Redesigning an antibody Fv against a WYL domain-containing protein

An arginine flanked by glycine and aspartate marks one loop of this site on a WYL domain-containing protein from the Parcubacteria group. The site also takes in the N-terminal segment and a hydrophobic patch.

Target sequence: MPKTEHKIIEVLVAFMRNKVMPLSFSLNNKKYAVNKVNMTYATRIGRDKWYYFAVSSGDDNYKLGFDTENSLWFLEESYFNI

Starting Fv: VH: EVQLQESGPSLVKPSQTLSLTCSVTGDSVAEDHWSWIRKFPGNKLEYMGYIEDDGDTYYHPSLKSRISITRDTSKNQYYLQLNSVTTEDTATYYCARYKLDYWGQGTSVTVSS VL: DIVLTQSPATLSVTPGDSVSLSCRASQSIDLFLHWYQQKSHESPRLLIKYAKLSQSGIPSRFSGSGSGTDFTLSINSVETEDFGMYFCQQTYRLPYTFGGGTKLEIK

Backbone model:
Amino acid sequence: MPKTEHKIIEVLVAFMRNKVMPLSFSLNNKKYAVNKVNMTYATRIGRDKWYYFAVSSGDDNYKLGFDTENSLWFLEESYFNI
Amino acid sequence: EVQLQESGPSLVKPSQTLSLTCSVTGDSVAEDHWSWIRKFPGNKLEYMGYIEDDGDTYYHPSLKSRISITRDTSKNQYYLQLNSVTTEDTATYYCARYKLDYWGQGTSVTVSS
Amino acid sequence: DIVLTQSPATLSVTPGDSVSLSCRASQSIDLFLHWYQQKSHESPRLLIKYAKLSQSGIPSRFSGSGSGTDFTLSINSVETEDFGMYFCQQTYRLPYTFGGGTKLEIK
Repeated sequence: MPKTEHKIIEVLVAFMRNKVMPLSFSLNNKKYAVNKVNMTYATRIGRDKWYYFAVSSGDDNYKLGFDTENSLWFLEESYFNI
Repeated sequence: EVQLQESGPSLVKPSQTLSLTCSVTGDSVAEDHWSWIRKFPGNKLEYMGYIEDDGDTYYHPSLKSRISITRDTSKNQYYLQLNSVTTEDTATYYCARYKLDYWGQGTSVTVSS
Repeated sequence: DIVLTQSPATLSVTPGDSVSLSCRASQSIDLFLHWYQQKSHESPRLLIKYAKLSQSGIPSRFSGSGSGTDFTLSINSVETEDFGMYFCQQTYRLPYTFGGGTKLEIK
């Protein structure tokens, strides 16, 4: 069952030619390595462009959001017990 | 430049419906979220609710039975309707872009017999 | 609802003084705290978003700090145009709420 998180996080990100890859994120002073990026998509909220990343870390899945206007990363959702 | 302007009556009788219009220029109402905020006498601010770019709404729980926020994207306007007003609804009403980075000038509304 | 308590209610200063305004949340709101200025007969103006990010066009003398429950707006060397009301607002959880404000006035 998804859990809504709504938290600002720190993300280590690799930028490649036309690809943005979150490598790890920190939440509550704990580091989570990103094992796999399962899906990436972009949307707009008005003039603000957002990128979303569905990622796996260990046995759990997470939805990360990136606000390009403020250069802030968010943990949006956590998916446990899959 | 984004500009918002409120319009509507400055005096409303108790039990009537308060209706306000926000006219937006420099941005598209269809492409962002838009808010209504009010400021009571004594400088207390209340976030009343918002309408999303897809037309869905959020309302403050204390207002949910009485409030409606709608829009007309062809006129680039959005609206506040507050039913069954009392003197406790006397306030300055602001429209604002969802991020609260652009506000209207505010319109003073008095609810009185 | 999340309550934001601002202190002091009134702060009297001379231009050139440096000041700090406090906002305290009733529960952790992470960094989802924003600061607004409202001068007499004007609409609120966004100063600081997400606790510490300056809105475009805001003078550098305004800065924000804090996280969790305790937040501070700092004004380094207050100018005459800075007098007015200051409000904090949280967007961590609906309903979004504002603090009661701090009045910054000339001594």

All structures, and all verdicts on binding, were computed rather than measured. H: and L: mark the antibody's heavy and light chains, unprefixed residues belong to the target, and numbering is sequential along each chain.

Initially, H:Asp27 formed a salt bridge with that arginine, Arg47, as did H:Lys99 with Asp48. L:Phe32 and L:Tyr50 covered the patch of Ile8, Leu72 and Phe74. Each design was built on the baseline, the best design so far.

1. With H:Asp32Tyr + L:Leu53Thr + L:Tyr92Asp, the complex was predicted to form far less readily. The original residues had, respectively, rested on Gly46, touched Leu72 and made a backbone hydrogen bond to His6. No reliable pose emerged, so crowding at Gly46 and reduced hydrophobic cover on Leu72 were only possibilities.

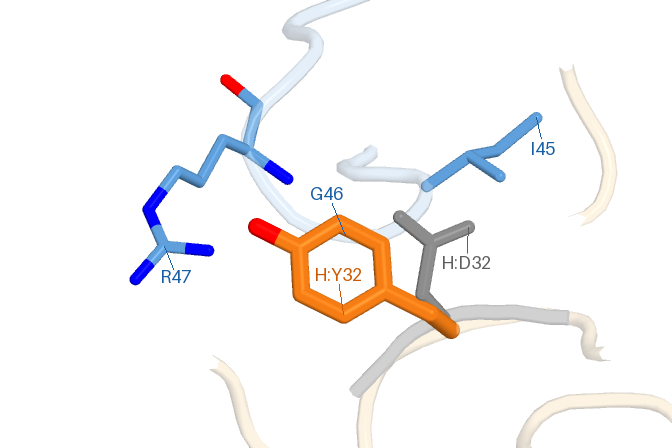
H:Asp32Tyr overlaid on the earlier pose, with the old side chain gray, the new one orange, and target Ile45, Gly46 and Arg47 blue. These views use one predicted model apiece and draw its polar contacts as dashes; only those that persist from model to model count as bonds in the text.

2. For H:Asp27Ala + L:Phe32Gln + L:Tyr92Trp, the computed binding outlook was negative. The variant's placement was uncertain, but alanine could not keep the Arg47 salt bridge, and polar glutamine probably substituted poorly for a ring lying against His6, Ile8 and Phe74.

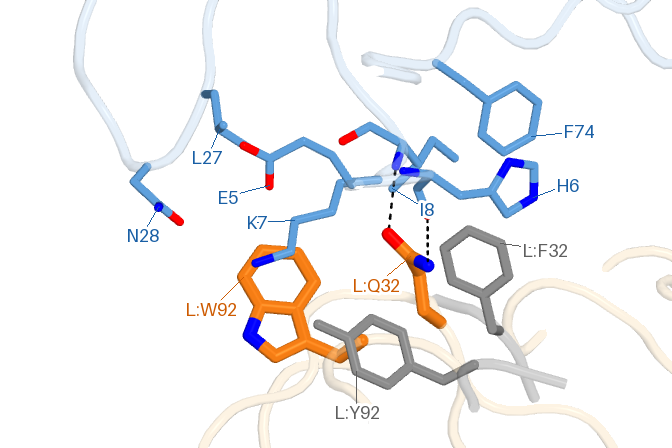
L:Phe32Gln + L:Tyr92Trp near target His6, Ile8 and Phe74.

3. H:Glu31Asp + L:Leu31Thr + L:Phe32Asp amounted to a large predicted setback. H:Glu31 had only grazed Gly46, whereas both light-chain residues had leaned on Ile8. Burying a carboxylate against the hydrophobic patch would be costly, though there was no dependable structure to confirm this.

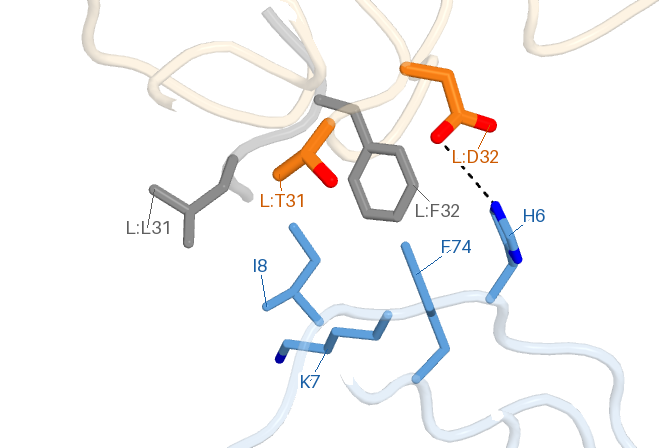
L:Phe32Asp + L:Leu31Thr beside target His6, Lys7, Ile8 and Phe74.

4. In the H:Gly26Arg + H:Asp56Lys + L:Ser54Arg variant, modelled recognition of the target was better, and it became the baseline. None of these positions touched the target consistently before or after, and H:Asp27 lost its packing against Arg47 while keeping the salt bridge. The Fv became more positive, but the contacts did not explain the gain.

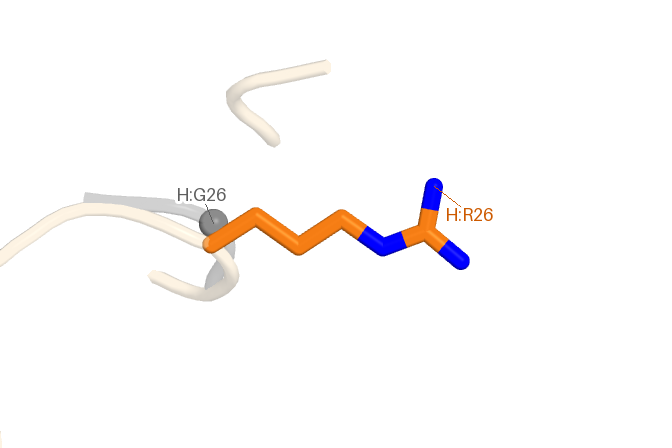
H:Gly26Arg, with the old binder overlaid on the new pose and no target residue near enough to draw.

5. As a result of H:Asp27Glu + L:Phe32Trp + L:Leu53Phe, predicted affinity decreased sharply. Each replacement kept the general chemistry but added size, facing Arg47, the His6 and Ile8 surface, and Leu72 respectively. The Fv could not be placed reliably; perhaps the patch lacked room for larger rings.

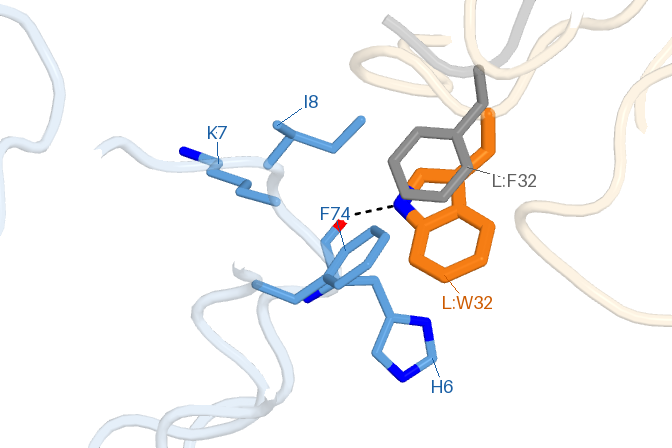
L:Phe32Trp with target His6, Lys7, Ile8 and Phe74.

6. The binder bearing H:Asp32His + L:Asp30Glu + L:Tyr92Trp was predicted to underperform the baseline badly. H:Asp32 had lain against Gly46 and Arg47, L:Asp30 had hydrogen-bonded to the Ile8 backbone, and L:Tyr92 had engaged His6. The new geometry was unresolved, but removing an acid beside arginine or lengthening a hydrogen-bonding side chain could each have hurt.

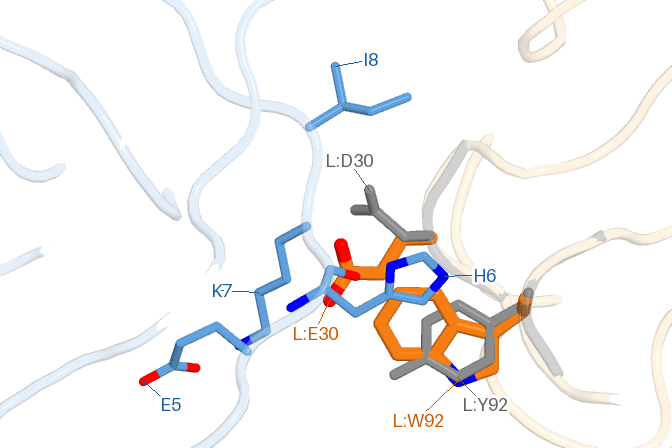
L:Tyr92Trp + L:Asp30Glu overlaid on the earlier pose, beside target Glu5 through Ile8.

7. With H:Asp27Gly + L:Tyr50Trp + L:Tyr92Trp, the complex was expected to form much less readily. Glycine removed a charged partner of Arg47, and an indole may have fitted poorly where L:Tyr50 had spanned Ile8, Leu72 and Phe74. No trustworthy pose was available to test either idea.

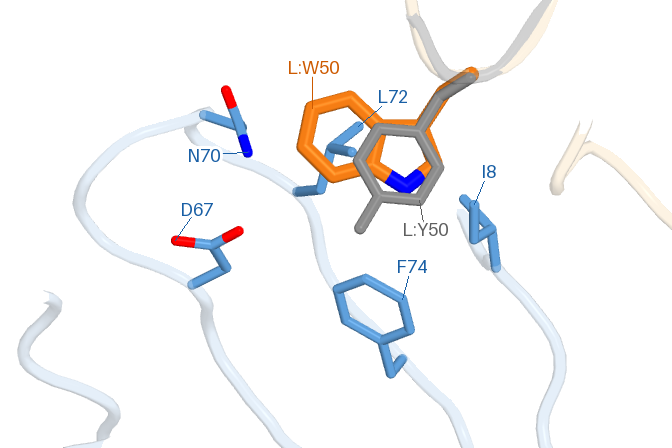
L:Tyr50Trp overlaid on the earlier pose, near target Ile8, Asn70, Leu72 and Phe74.

8. The computed binding outlook for L:Phe32Tyr + L:Thr91Gly was positive, and both were carried forward. L:Tyr32 kept the ring contacts with His6, Ile8 and Phe74, reached Thr4 and hydrogen-bonded to the His6 backbone. L:Gly91 brushed Lys3 and Thr4, where threonine had brushed His6. Elsewhere, H:Tyr50 met Pro2, H:Asp27 and H:Glu31 settled against Arg47, and L:Tyr92 released His6. Adding a hydroxyl without sacrificing the ring plausibly helped, but its effect could not be separated from the glycine's.

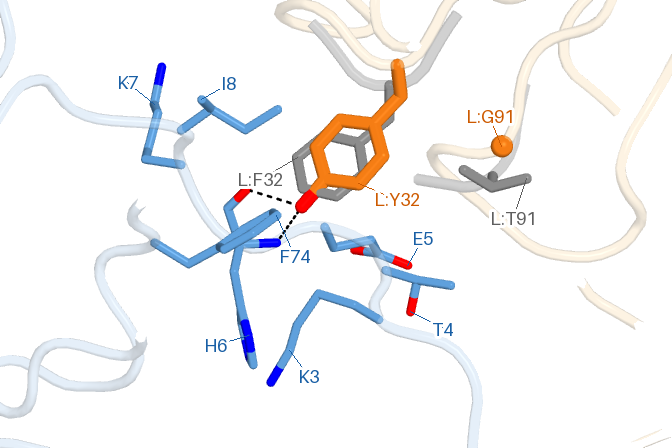
L:Phe32Tyr + L:Thr91Gly alongside target Lys3 through Ile8 and Phe74.

9. H:Tyr98Leu + H:Lys99His + L:Leu53Met was a major predicted setback. Asp48 had received a hydrogen bond from H:Tyr98 and a salt bridge from H:Lys99, while L:Leu53 had touched Leu72. Leucine lacks the hydroxyl and histidine is short and mostly neutral, so Asp48 probably lost its partners, although the pose was uncertain.

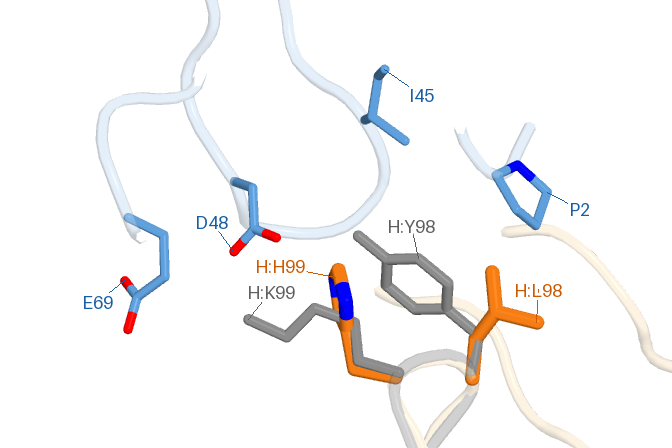
H:Lys99His + H:Tyr98Leu overlaid on the earlier pose, near target Pro2, Ile45, Asp48 and Glu69.

10. In the H:His33Asn + L:Leu31Gln + L:Tyr32Phe variant, predicted recognition was better, making it the baseline. H:Asn33 only skimmed Ile45 and Gly46, giving up histidine's hold on Met1 and Pro2. L:Gln31 stayed on Ile8, and the restored L:Phe32 lost Thr4 and the His6 hydrogen bond. Compensation may have come from H:Asp32 bonding to the Arg47 backbone and H:Asp53 pairing with Arg44. However, other packing at Arg47 and Pro2 disappeared and H:Arg97 approached the like-charged Arg47, so the contacts explained the gain only partly.

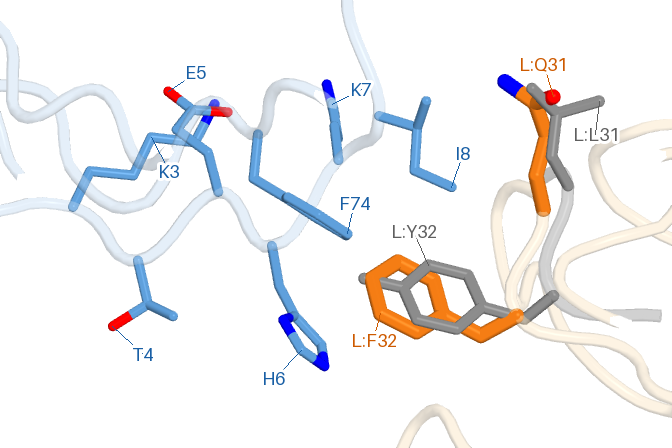
L:Tyr32Phe + L:Leu31Gln near target Thr4, His6, Ile8 and Phe74.

11. Following H:Glu31Leu + L:Lys49Arg + L:Tyr92Trp, computed affinity fell steeply. H:Leu31 lost the backbone hydrogen bond to Arg44 and merely grazed Gly46 and Arg47. L:Trp92 still lay against His6 but lost its backbone hydrogen bond there. Since L:Arg49 reproduced lysine's contacts with Asn70, the missing bonds seemed the likelier cause.

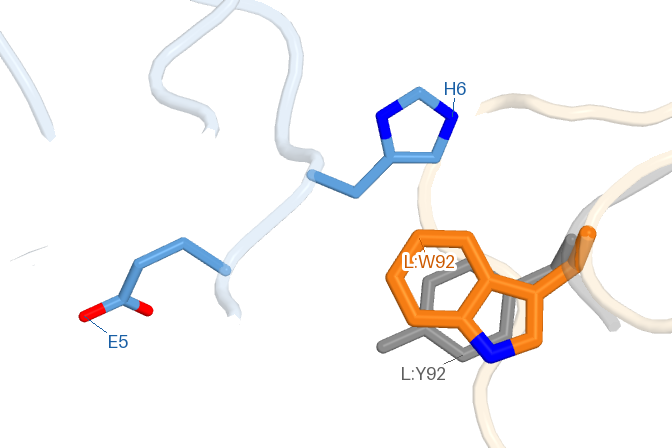
L:Tyr92Trp beside target Glu5 and His6.

12. The Fv carrying H:Asp27Glu + H:Tyr98Trp + L:Tyr92Phe fell far short of the baseline in the predictions. All three kept their contacts, with Arg47, Ile45 and His6 respectively, and H:Glu27 even added packing. The salt bridge from H:Asp53 to Arg44 vanished, but so did the close approach of H:Arg97 to Arg47, leaving so large a drop unexplained.

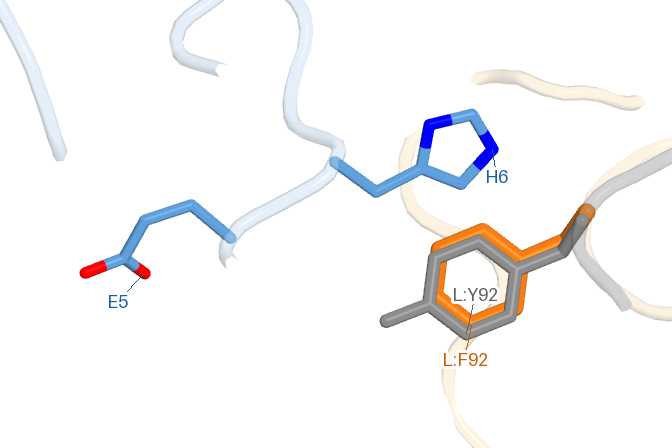
L:Tyr92Phe beside target Glu5 and His6.

13. After H:Asp32Trp + H:Asn33Thr + H:Lys99His, the modelled complex formed far less readily. H:Asn33 had made little contact, but H:Asp32 and H:Lys99 had formed salt bridges with Arg47 and Asp48. Losing both charges probably mattered, though no convincing pose was found.

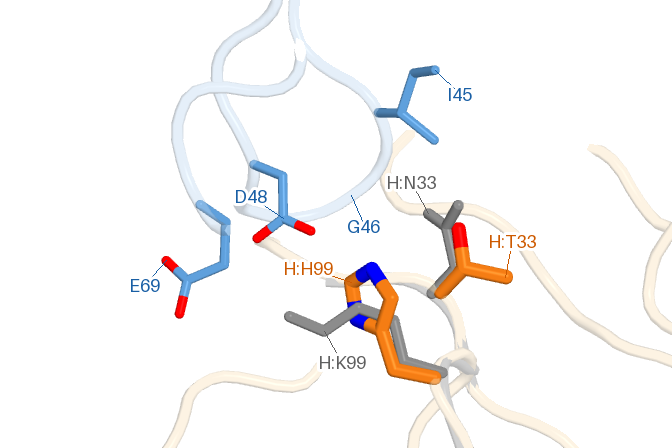
H:Lys99His + H:Asn33Thr overlaid on the earlier pose, near target Ile45, Gly46, Asp48 and Glu69.

14. For H:Asp32Glu + L:Gln31Pro, the predicted binding outlook was strongly negative. Glutamate kept the charge but may have overshot the hydrogen bond to the Arg47 backbone, while proline may have distorted the antibody loop facing Ile8. The structure was too uncertain to decide.

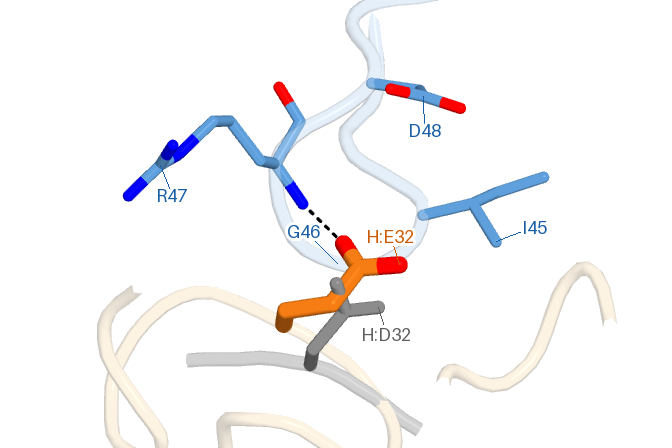
H:Asp32Glu with target Ile45 through Asp48.

15. L:Asp30Phe + L:Leu53Pro + L:Tyr92Asp came out as a severe computed setback. L:Asp30 had touched Lys7 and bonded to the Ile8 backbone, a bond that a phenyl ring cannot supply. Packing by L:Leu53 at Asn70 and L:Tyr92 at His6 may also have suffered, but the variant had no well-defined placement.

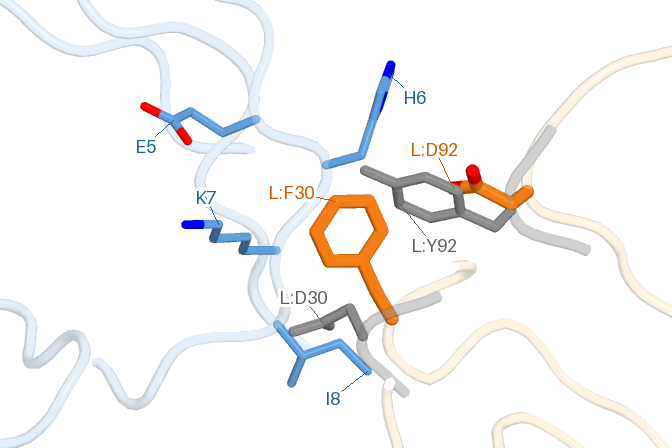
L:Asp30Phe + L:Tyr92Asp along target Glu5 through Ile8.

16. In the H:Asn33Phe + L:Phe32Tyr + L:Tyr96Phe variant, recognition was predicted to improve, and all three joined the baseline. H:Phe33 nestled against Met1, Pro2, Ile45 and Gly46, where asparagine had hardly reached. L:Phe96 met Pro2 and Thr4, whereas tyrosine had made no lasting contact, and L:Tyr32 regained Thr4 and the His6 backbone bond. H:Tyr50 returned to Pro2 and H:Glu31 engaged Arg47, although L:Tyr50 left Phe74 and L:Tyr92 lost its His6 bond. Aromatic enclosure of the target's N-terminus seemed a plausible shared explanation.

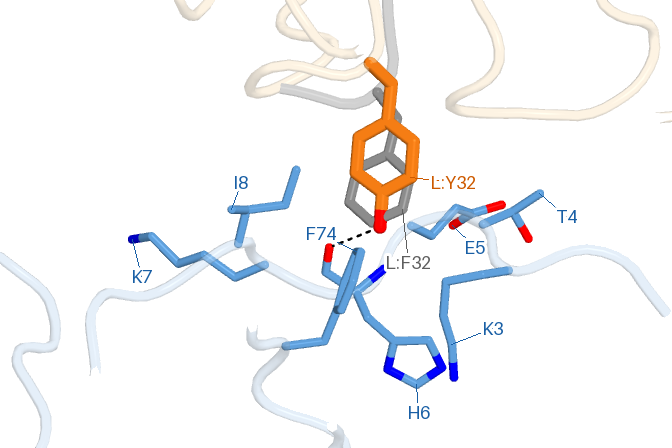
L:Phe32Tyr near target Thr4, His6, Ile8 and Phe74.

17. As a result of H:Tyr98Phe + L:Tyr32Arg + L:Arg93Glu, expected affinity dropped greatly. H:Tyr98 had rested on Pro2, which phenylalanine might also manage. Without a reliable pose, the stronger suspects were the charge replacing L:Tyr32 on the hydrophobic patch and the charge reversal at L:Arg93, previously salt-bridged to Glu5.

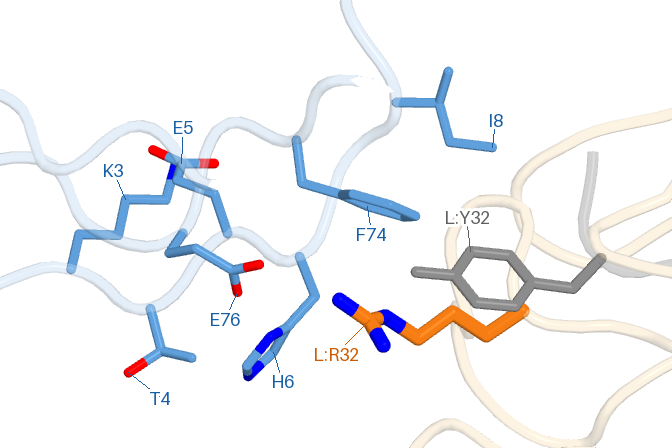
L:Tyr32Arg near target His6, Ile8, Phe74 and Glu76.

Design 16 was the best overall, with a confidently modelled interface and far better predicted binding than the start. It carried H:Gly26Arg + H:His33Phe + H:Asp56Lys + L:Leu31Gln + L:Phe32Tyr + L:Ser54Arg + L:Thr91Gly + L:Tyr96Phe.

Final Fv: VH: EVQLQESGPSLVKPSQTLSLTCSVTRDSVAEDFWSWIRKFPGNKLEYMGYIEDDGKTYYHPSLKSRISITRDTSKNQYYLQLNSVTTEDTATYYCARYKLDYWGQGTSVTVSS VL: DIVLTQSPATLSVTPGDSVSLSCRASQSIDQYLHWYQQKSHESPRLLIKYAKLRQSGIPSRFSGSGSGTDFTLSINSVETEDFGMYFCQQGYRLPFTFGGGTKLEIK

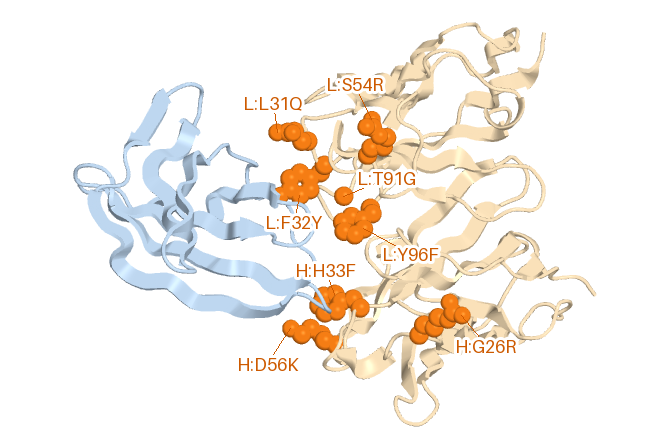
The final complex, with the target pale blue, the binder pale orange and side chains differing from the start as orange spheres.

Because replacements always came in groups, the preference at any one position remained an inference. Around Arg44 and Arg47, the predictions favored the acids H:Asp27, H:Glu31 and H:Asp32, with the basic H:Lys99 opposite Asp48. Along the target's N-terminus, they favored the rings of H:Phe33, H:Tyr50, H:Tyr98 and L:Phe96 around Pro2, with L:Tyr92 and L:Arg93 at Glu5. The hydrophobic patch suited L:Tyr32 or L:Phe32 together with L:Tyr50 and L:Leu53, edged by hydrogen bonds from L:Asp30 to the Ile8 backbone and L:Lys49 to Asn70. The predictions argued against removing or reversing paired charges, putting charge or tryptophan on the patch, introducing proline at contact positions, and replacing H:Asp32 or L:Tyr92, even conservatively.